Student: The target is an HTH luxR-type domain-containing protein from unclassified Planctomycetota.

Target sequence: MVFSAKYWDYLKKCWHLTPREIQIAKLVCMGLDNSRIGKKTGISYNTVRAHLVNIFRKMGVKGKAGLILGFIEAIQKTKF

Starting antibody Fv: VH: QVQLVQSGAEVKKPGSSVKVSCKASGYTFISARMHWVRQAPGQGLEWIGYIFLSNGNTEYNQKFKDKATITADESTNTAYMELSSLRSEDTAVYYCARSFGLDAYWGQGTLVTVSS VL: DIQMTQSPSTLSASVGDRVTITCSASSSVDVLHWYQQKPGKAPKLLIYTADKLQSGVPARFSGSGSGTEFTLTISSLQPDDFATYYCHQSYNGPWTFGQGTKVEVK

Predicted structure:
Amino acid sequence: MVFSAKYWDYLKKCWHLTPREIQIAKLVCMGLDNSRIGKKTGISYNTVRAHLVNIFRKMGVKGKAGLILGFIEAIQKTKF
Amino acid sequence: QVQLVQSGAEVKKPGSSVKVSCKASGYTFISARMHWVRQAPGQGLEWIGYIFLSNGNTEYNQKFKDKATITADESTNTAYMELSSLRSEDTAVYYCARSFGLDAYWGQGTLVTVSS
Amino acid sequence: DIQMTQSPSTLSASVGDRVTITCSASSSVDVLHWYQQKPGKAPKLLIYTADKLQSGVPARFSGSGSGTEFTLTISSLQPDDFATYYCHQSYNGPWTFGQGTKVEVK
Repeated sequence: MVFSAKYWDYLKKCWHLTPREIQIAKLVCMGLDNSRIGKKTGISYNTVRAHLVNIFRKMGVKGKAGLILGFIEAIQKTKF
Repeated sequence: QVQLVQSGAEVKKPGSSVKVSCKASGYTFISARMHWVRQAPGQGLEWIGYIFLSNGNTEYNQKFKDKATITADESTNTAYMELSSLRSEDTAVYYCARSFGLDAYWGQGTLVTVSS
Repeated sequence: DIQMTQSPSTLSASVGDRVTITCSASSSVDVLHWYQQKPGKAPKLLIYTADKLQSGVPARFSGSGSGTEFTLTISSLQPDDFATYYCHQSYNGPWTFGQGTKVEVK
């Protein structure tokens, strides 16, 4: 796990992510690709992609790298 | 540290438009939103909308969707809000506020006065 | 849209008093902030996510609550604390603010 469990609720709140969206974002942070995320969550590759589009829109980022950097910056700000 | 500096006070006639600027300086987080909030004299705070400086995506309070247009210039870290068809009830202090994570930084406010 | 209602609208208090301000939401709120505002100044964040103290804010300020009911408490009012206080929600769409609570000298 890249981040401590205590940060996931905070990160979810920062961008108003749904429970499914934060679940998928966690797996992105673990380095899983969309196919593996789909297998792990029991949804299709295309459904994973649709969730990622929504996450990127909510966070104002363009891709997975932006997602990860945005989470890192938010965690650094909180000092938990 | 993040600082938000807004453009100066404006006096406008009814029916005209105004464009308020808000320049962010200091470190700028990639997922930060720039919000606009108004406060009419003696009244509370009312949210207008926000923009992401990084990609220009916006969301508006439905009350203001035909009144306000929020834009940004990423190269200068500046957000803008244009108010159209001004009326006397648009007289207010307009704040920009930058949110990142659960933190927020506020500009000093811009008084827009609409009078005949 | 989530409606935020503060109580009381105005509160008269003396230095040293314990001050309690409440904020009720029309539906459940996940992210609730408290702001202080003095005349001619921008709002200042005091408490974030209901109960977390913002950096640089004195420890006499505290927040509590969840769901639809939230409380801001000043344990011992100081002269600098006479101001207007707002609750603020940002979850599920537009930011909405309570109507404000003015804390004034008795």

Tutor: Every structure and binding outcome here is computed, and none has been measured.

Student: Numbering sequentially along each chain, what happens with HC p.Phe52Trp + p.Asn55Ser and LC p.Ser90Gly + p.Asn92Asp?

Tutor: Predicted binding is weaker. In CDR-H2, Phe52 originally rests against target Lys58, Met59 and Gly60, while Asn55 grazes Gly60 and Val61. In CDR-L3, Ser90 makes a backbone hydrogen bond to target His16, which Asn92 brushes. The variant has no reliable pose, so I cannot single out a cause.

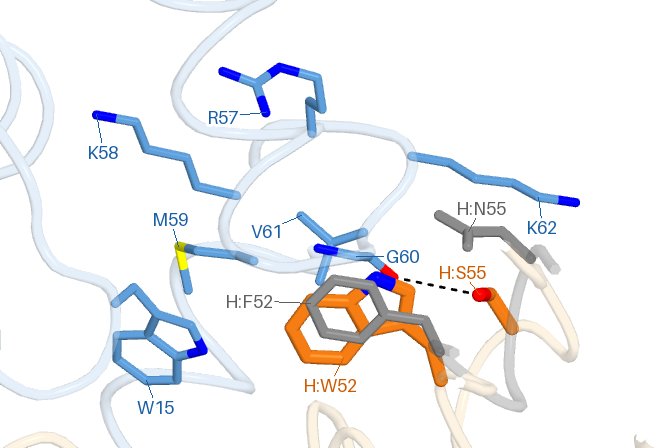
HC p.Phe52Trp + p.Asn55Ser beside target Lys58, Met59 and Gly60, with old side chains gray, new ones orange and target residues blue. In every panel, a dashed line is a polar contact in that particular model; the text counts only contacts that most of the models share.

Student: What about HC p.Leu102Phe in CDR-H3?

Tutor: Predicted affinity falls. Leucine nestles against target Tyr10, Lys13 and Cys14, whereas the phenylalanine variant cannot be placed with confidence. A larger, rigid ring may fit this helical surface poorly.

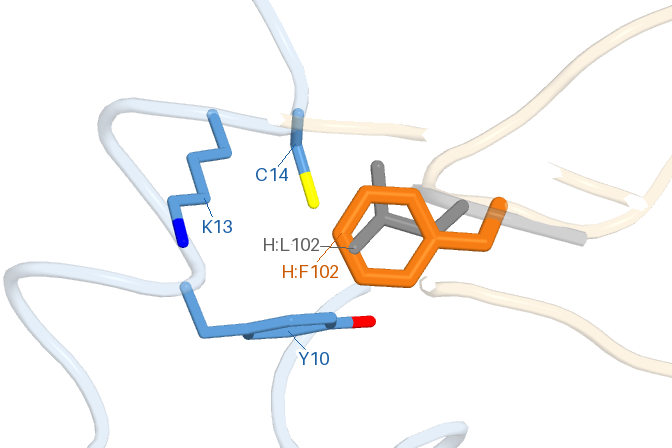
HC p.Leu102Phe with target Tyr10, Lys13 and Cys14.

Student: And HC p.Phe29Tyr + p.Tyr105Arg with LC p.Tyr91Asn + p.Asn92Asp?

Tutor: Predicted binding is stronger, making this the working design. In CDR-H1, Tyr29 keeps the contact with target Glu73 and adds Lys77, which HC Phe100 now reaches too. In CDR-L3, Asn91 still touches target His16, while Asp92 goes from brushing it to packing against it with a backbone hydrogen bond. In CDR-H3, Arg105 puts a positive charge near Lys77, which tyrosine only grazed. That looks unfavorable, but the four effects cannot be separated.

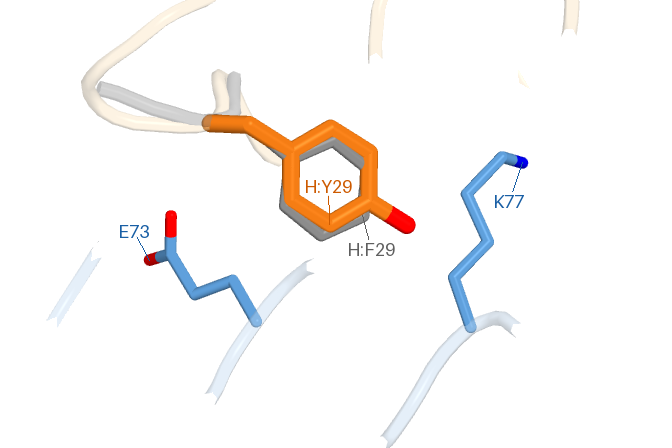
HC p.Phe29Tyr with target Glu73 and Lys77.

Student: What does LC p.Tyr48Gln do?

Tutor: Predicted affinity is about the same. Neither residue at this framework position makes steady contact with the target, and the working design keeps tyrosine.

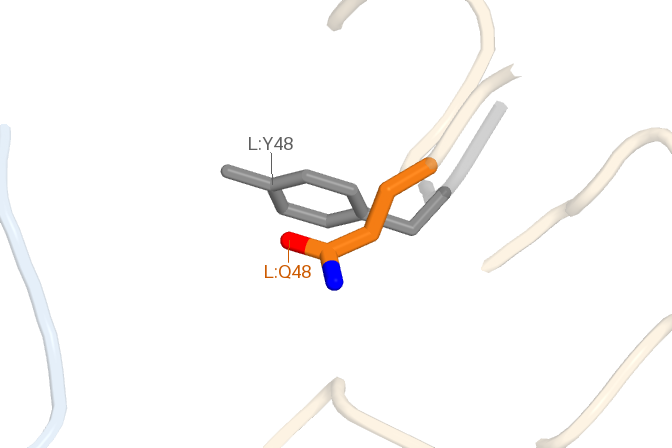
LC p.Tyr48Gln, with no target residue near enough to draw.

Student: How does HC p.Ser54Asn + p.Phe100Leu fare?

Tutor: It is inferior by the score. Ser54 in CDR-H2 hydrogen-bonds to the backbone of target Gly60, and Phe100 in CDR-H3 lies against target Glu73, Ala74 and Lys77. No dependable pose emerges for the variant. Either the longer polar side chain or the missing ring could be responsible.

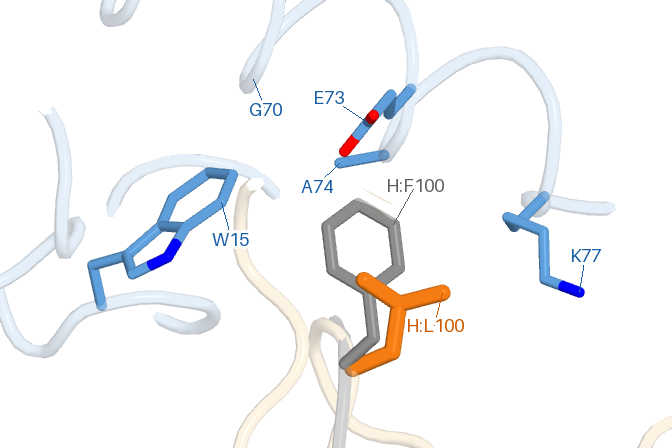
HC p.Phe100Leu with target Trp15, Glu73, Ala74 and Lys77.

Student: What about HC p.Tyr29Leu + p.Arg33Lys + p.Phe52Thr + p.Gly101Ser?

Tutor: Predicted binding is much weaker. Two rings go: Tyr29 from target Glu73 and Lys77, and Phe52 from target Met59 and Gly60. Arg33 in CDR-H1, which hydrogen-bonds to the target's Lys58 backbone, is also replaced, as is Gly101 in CDR-H3, which skims target Tyr10 and Cys14. The new pose is uncertain, and blame cannot be divided.

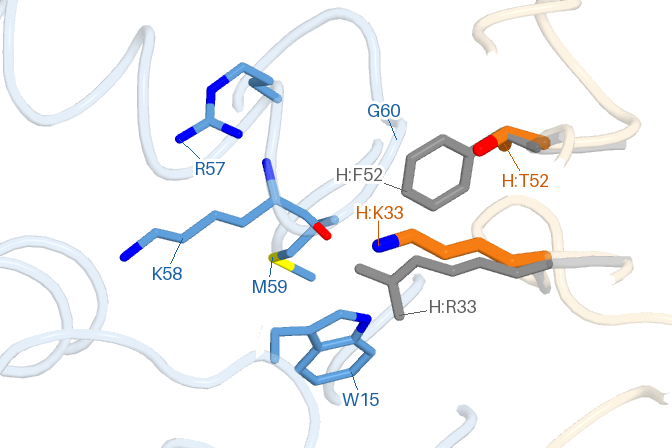
HC p.Phe52Thr + p.Arg33Lys, overlaid on the earlier design's pose, near target Lys58, Met59 and Gly60.

Student: And HC p.Ala32Tyr with LC p.Tyr48Gln?

Tutor: Predicted affinity rises, and both are carried forward. Neither position steadily touches the target, before or after. Nearby, HC Ser31 leaves target Trp15 to pack against Gly60 and hydrogen-bond to its backbone, while HC Phe100 gains Trp15. HC Ile30 loses target Val61, and HC Asn55 loses its bond to Gly60. Since Gln48 alone made little difference, Tyr32 is the likelier cause, perhaps by reshaping CDR-H1.

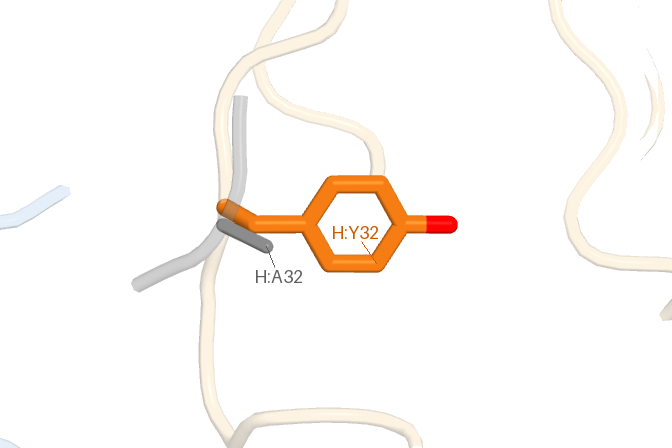
HC p.Ala32Tyr, with no target residue within drawing range.

Student: What comes of LC p.Pro94Val in CDR-L3?

Tutor: Predicted binding is much stronger, so valine joins the working design. Neither residue has a steady target contact. Elsewhere, HC Tyr27 gains target Lys77, and HC Ile30 loses Leu69 and Glu73. Those shifts do not explain the gain. Removing proline's backbone constraint may let the loop settle differently.

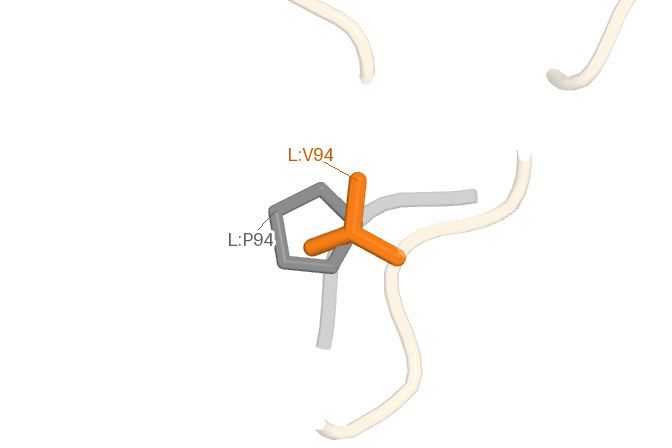
LC p.Pro94Val, with no target residue close enough to show.

Student: And LC p.Asp92Trp?

Tutor: Predicted affinity drops. In the working design, Asp92 forms a salt bridge with target Arg57 and leans on Lys58. Tryptophan touches both, plus His16, but cannot pair charges, and LC Asn91 loses its packing on His16. This basic patch seems to prefer an acid to a broad ring.

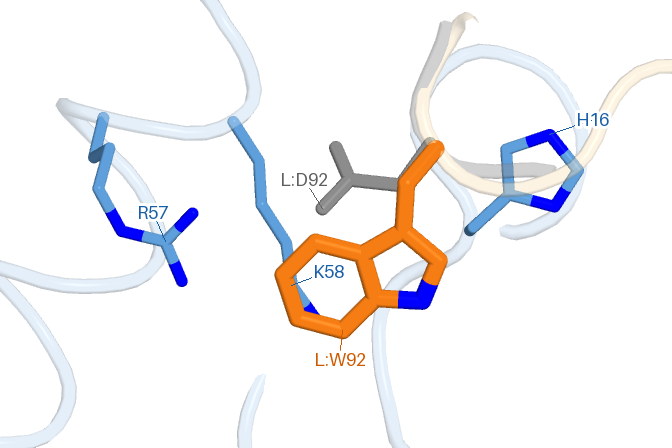
LC p.Asp92Trp with target His16, Arg57 and Lys58.

Student: What about HC p.Phe52Tyr with LC p.Asp92Tyr?

Tutor: That variant is far inferior by the score. HC Tyr52 stays against target Met59 and Gly60, trading packing on Lys58 for a hydrogen bond to its backbone. LC Tyr92 touches target His16 and Lys58, but the Arg57 salt bridge disappears, as does LC Asn91's hydrogen bond to His16. Losing the acid plausibly hurts again, though Tyr52 may contribute.

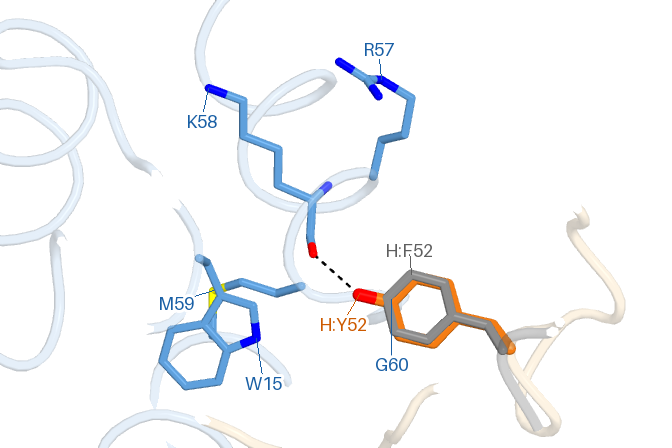
HC p.Phe52Tyr with target Lys58, Met59 and Gly60.

Student: How about HC p.Tyr27Gln in CDR-H1?

Tutor: Predicted binding strengthens, and this becomes the working design. Tyrosine hydrogen-bonds to target Glu73 and packs against it and Lys77, while glutamine makes no lasting contact. However, HC Ile30 regains Leu69 and Glu73, including a backbone hydrogen bond to the latter. The loop may sit better without the ring, although Ile30 also regains Glu73 in both variants with an aromatic at LC 92, so that contact alone is no guarantee.

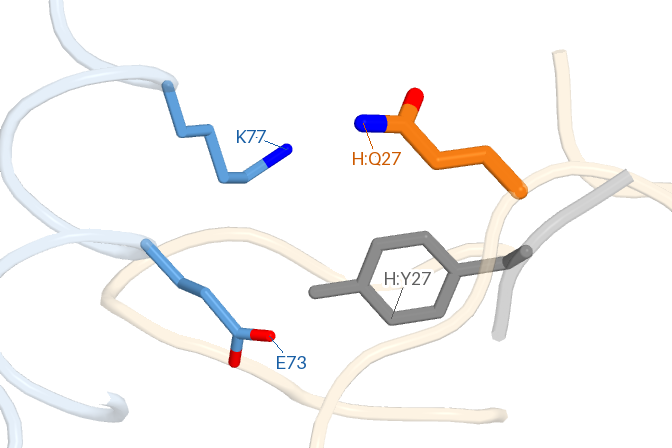
HC p.Tyr27Gln with target Glu73 and Lys77.

Student: What does HC p.Phe100Ile do?

Tutor: Predicted affinity falls. Phenylalanine spans target Trp15, Glu73, Ala74 and Lys77, but isoleucine reaches only Lys77. HC Ser31 swaps its Gly60 contacts for a backbone hydrogen bond to Glu73, and LC Lys52 bonds to target Thr78. These apparently cannot replace a flat ring bridging two helices.

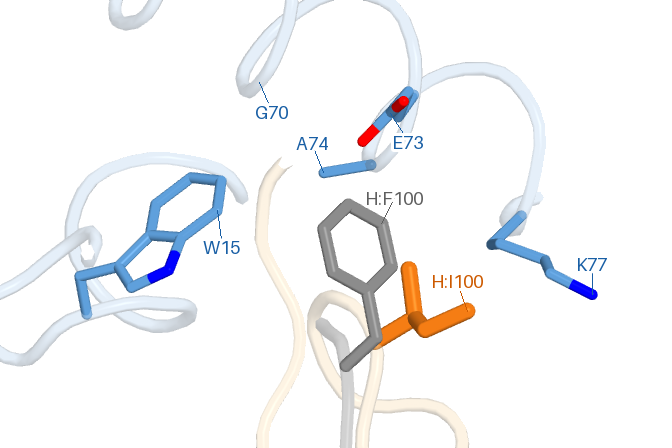
HC p.Phe100Ile with target Trp15, Glu73, Ala74 and Lys77.

Student: And its neighbor, HC p.Gly101Arg?

Tutor: Predicted binding weakens. Glycine only skims target Tyr10 and Cys14, whereas arginine packs against Tyr10 and Ala74 and hydrogen-bonds with Tyr10 and the Gln76 backbone. HC Ile30 gains target Gly66 and Gly70, but HC Phe100 loses Trp15 and Lys77, and HC Ser31 loses its packing on Gly60. The long side chain may displace more useful contacts than it adds.

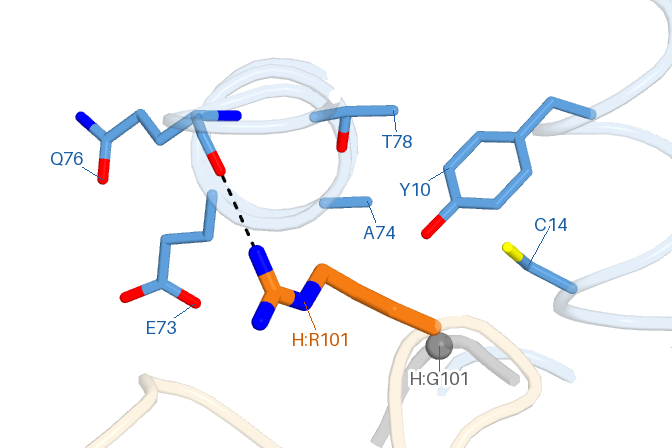
HC p.Gly101Arg with target Tyr10, Cys14, Ala74 and Gln76.

Student: What about reverting with HC p.Tyr29Phe?

Tutor: Predicted affinity is essentially unchanged, so tyrosine stays. Both rings lie against target Glu73, and phenylalanine also reaches Lys77. The hydroxyl appears dispensable here.

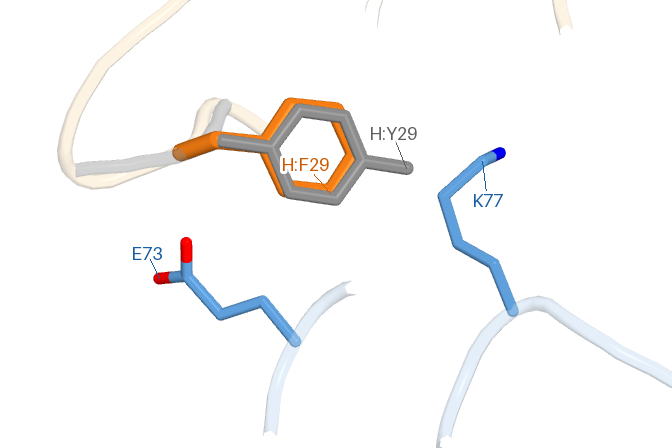
HC p.Tyr29Phe with target Glu73 and Lys77.

Student: And HC p.Phe100Tyr with LC p.Lys52Ser?

Tutor: This pair is inferior by the score. Tyr100 retains phenylalanine's packing and adds hydrogen bonds to target Glu73 and the Gly70 and Ala74 backbones. Position 52, in CDR-L2, has no steady target contact with either residue. The contacts do not explain the decline. Burying a hydroxyl may be costly, but the serine could also matter.

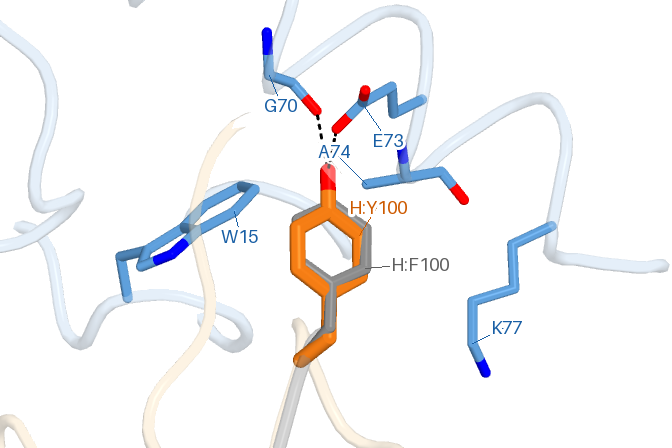
HC p.Phe100Tyr with target Trp15, Gly70, Glu73 and Ala74.

Student: Which design is best overall?

Tutor: The one carrying HC p.Tyr27Gln + p.Phe29Tyr + p.Ala32Tyr + p.Tyr105Arg and LC p.Tyr48Gln + p.Tyr91Asn + p.Asn92Asp + p.Pro94Val. Its predicted binding is much stronger than the starting antibody's, and its interface is confidently modelled.

Its sequence: VH: QVQLVQSGAEVKKPGSSVKVSCKASGQTYISYRMHWVRQAPGQGLEWIGYIFLSNGNTEYNQKFKDKATITADESTNTAYMELSSLRSEDTAVYYCARSFGLDARWGQGTLVTVSS VL: DIQMTQSPSTLSASVGDRVTITCSASSSVDVLHWYQQKPGKAPKLLIQTADKLQSGVPARFSGSGSGTEFTLTISSLQPDDFATYYCHQSNDGVWTFGQGTKVEVK

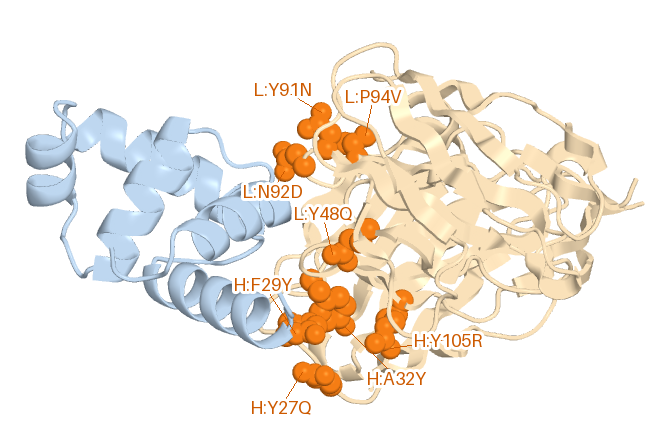
The final complex, with the target pale blue, the binder pale orange and side chains that differ from the start as orange spheres.

Student: What does this target want from a binder?

Tutor: On the helices, the predictions favor phenylalanine at HC 100 across target Trp15, Glu73, Ala74 and Lys77, a small neighbor at HC 101, and leucine at HC 102 against Tyr10, Lys13 and Cys14. Either tested ring at HC 29 suits target Glu73, alongside HC Ile30, while HC Asp103 pairs with Lys77.

Along target Lys58 to Gly60, the best model uses backbone hydrogen bonds from HC Ser31, Arg33 and Ser54, with HC Phe52 packed alongside, though none is tested alone. LC 92 favors an acid facing target Arg57, beside LC Asn91 on His16. Away from direct contact, the predictions favor LC Val94, HC Gln27 and probably HC Tyr32.

They disfavor aromatics at LC 92, isoleucine at HC 100, arginine at HC 101 and phenylalanine at HC 102, and they do not reward extra contacts that disturb the existing fit.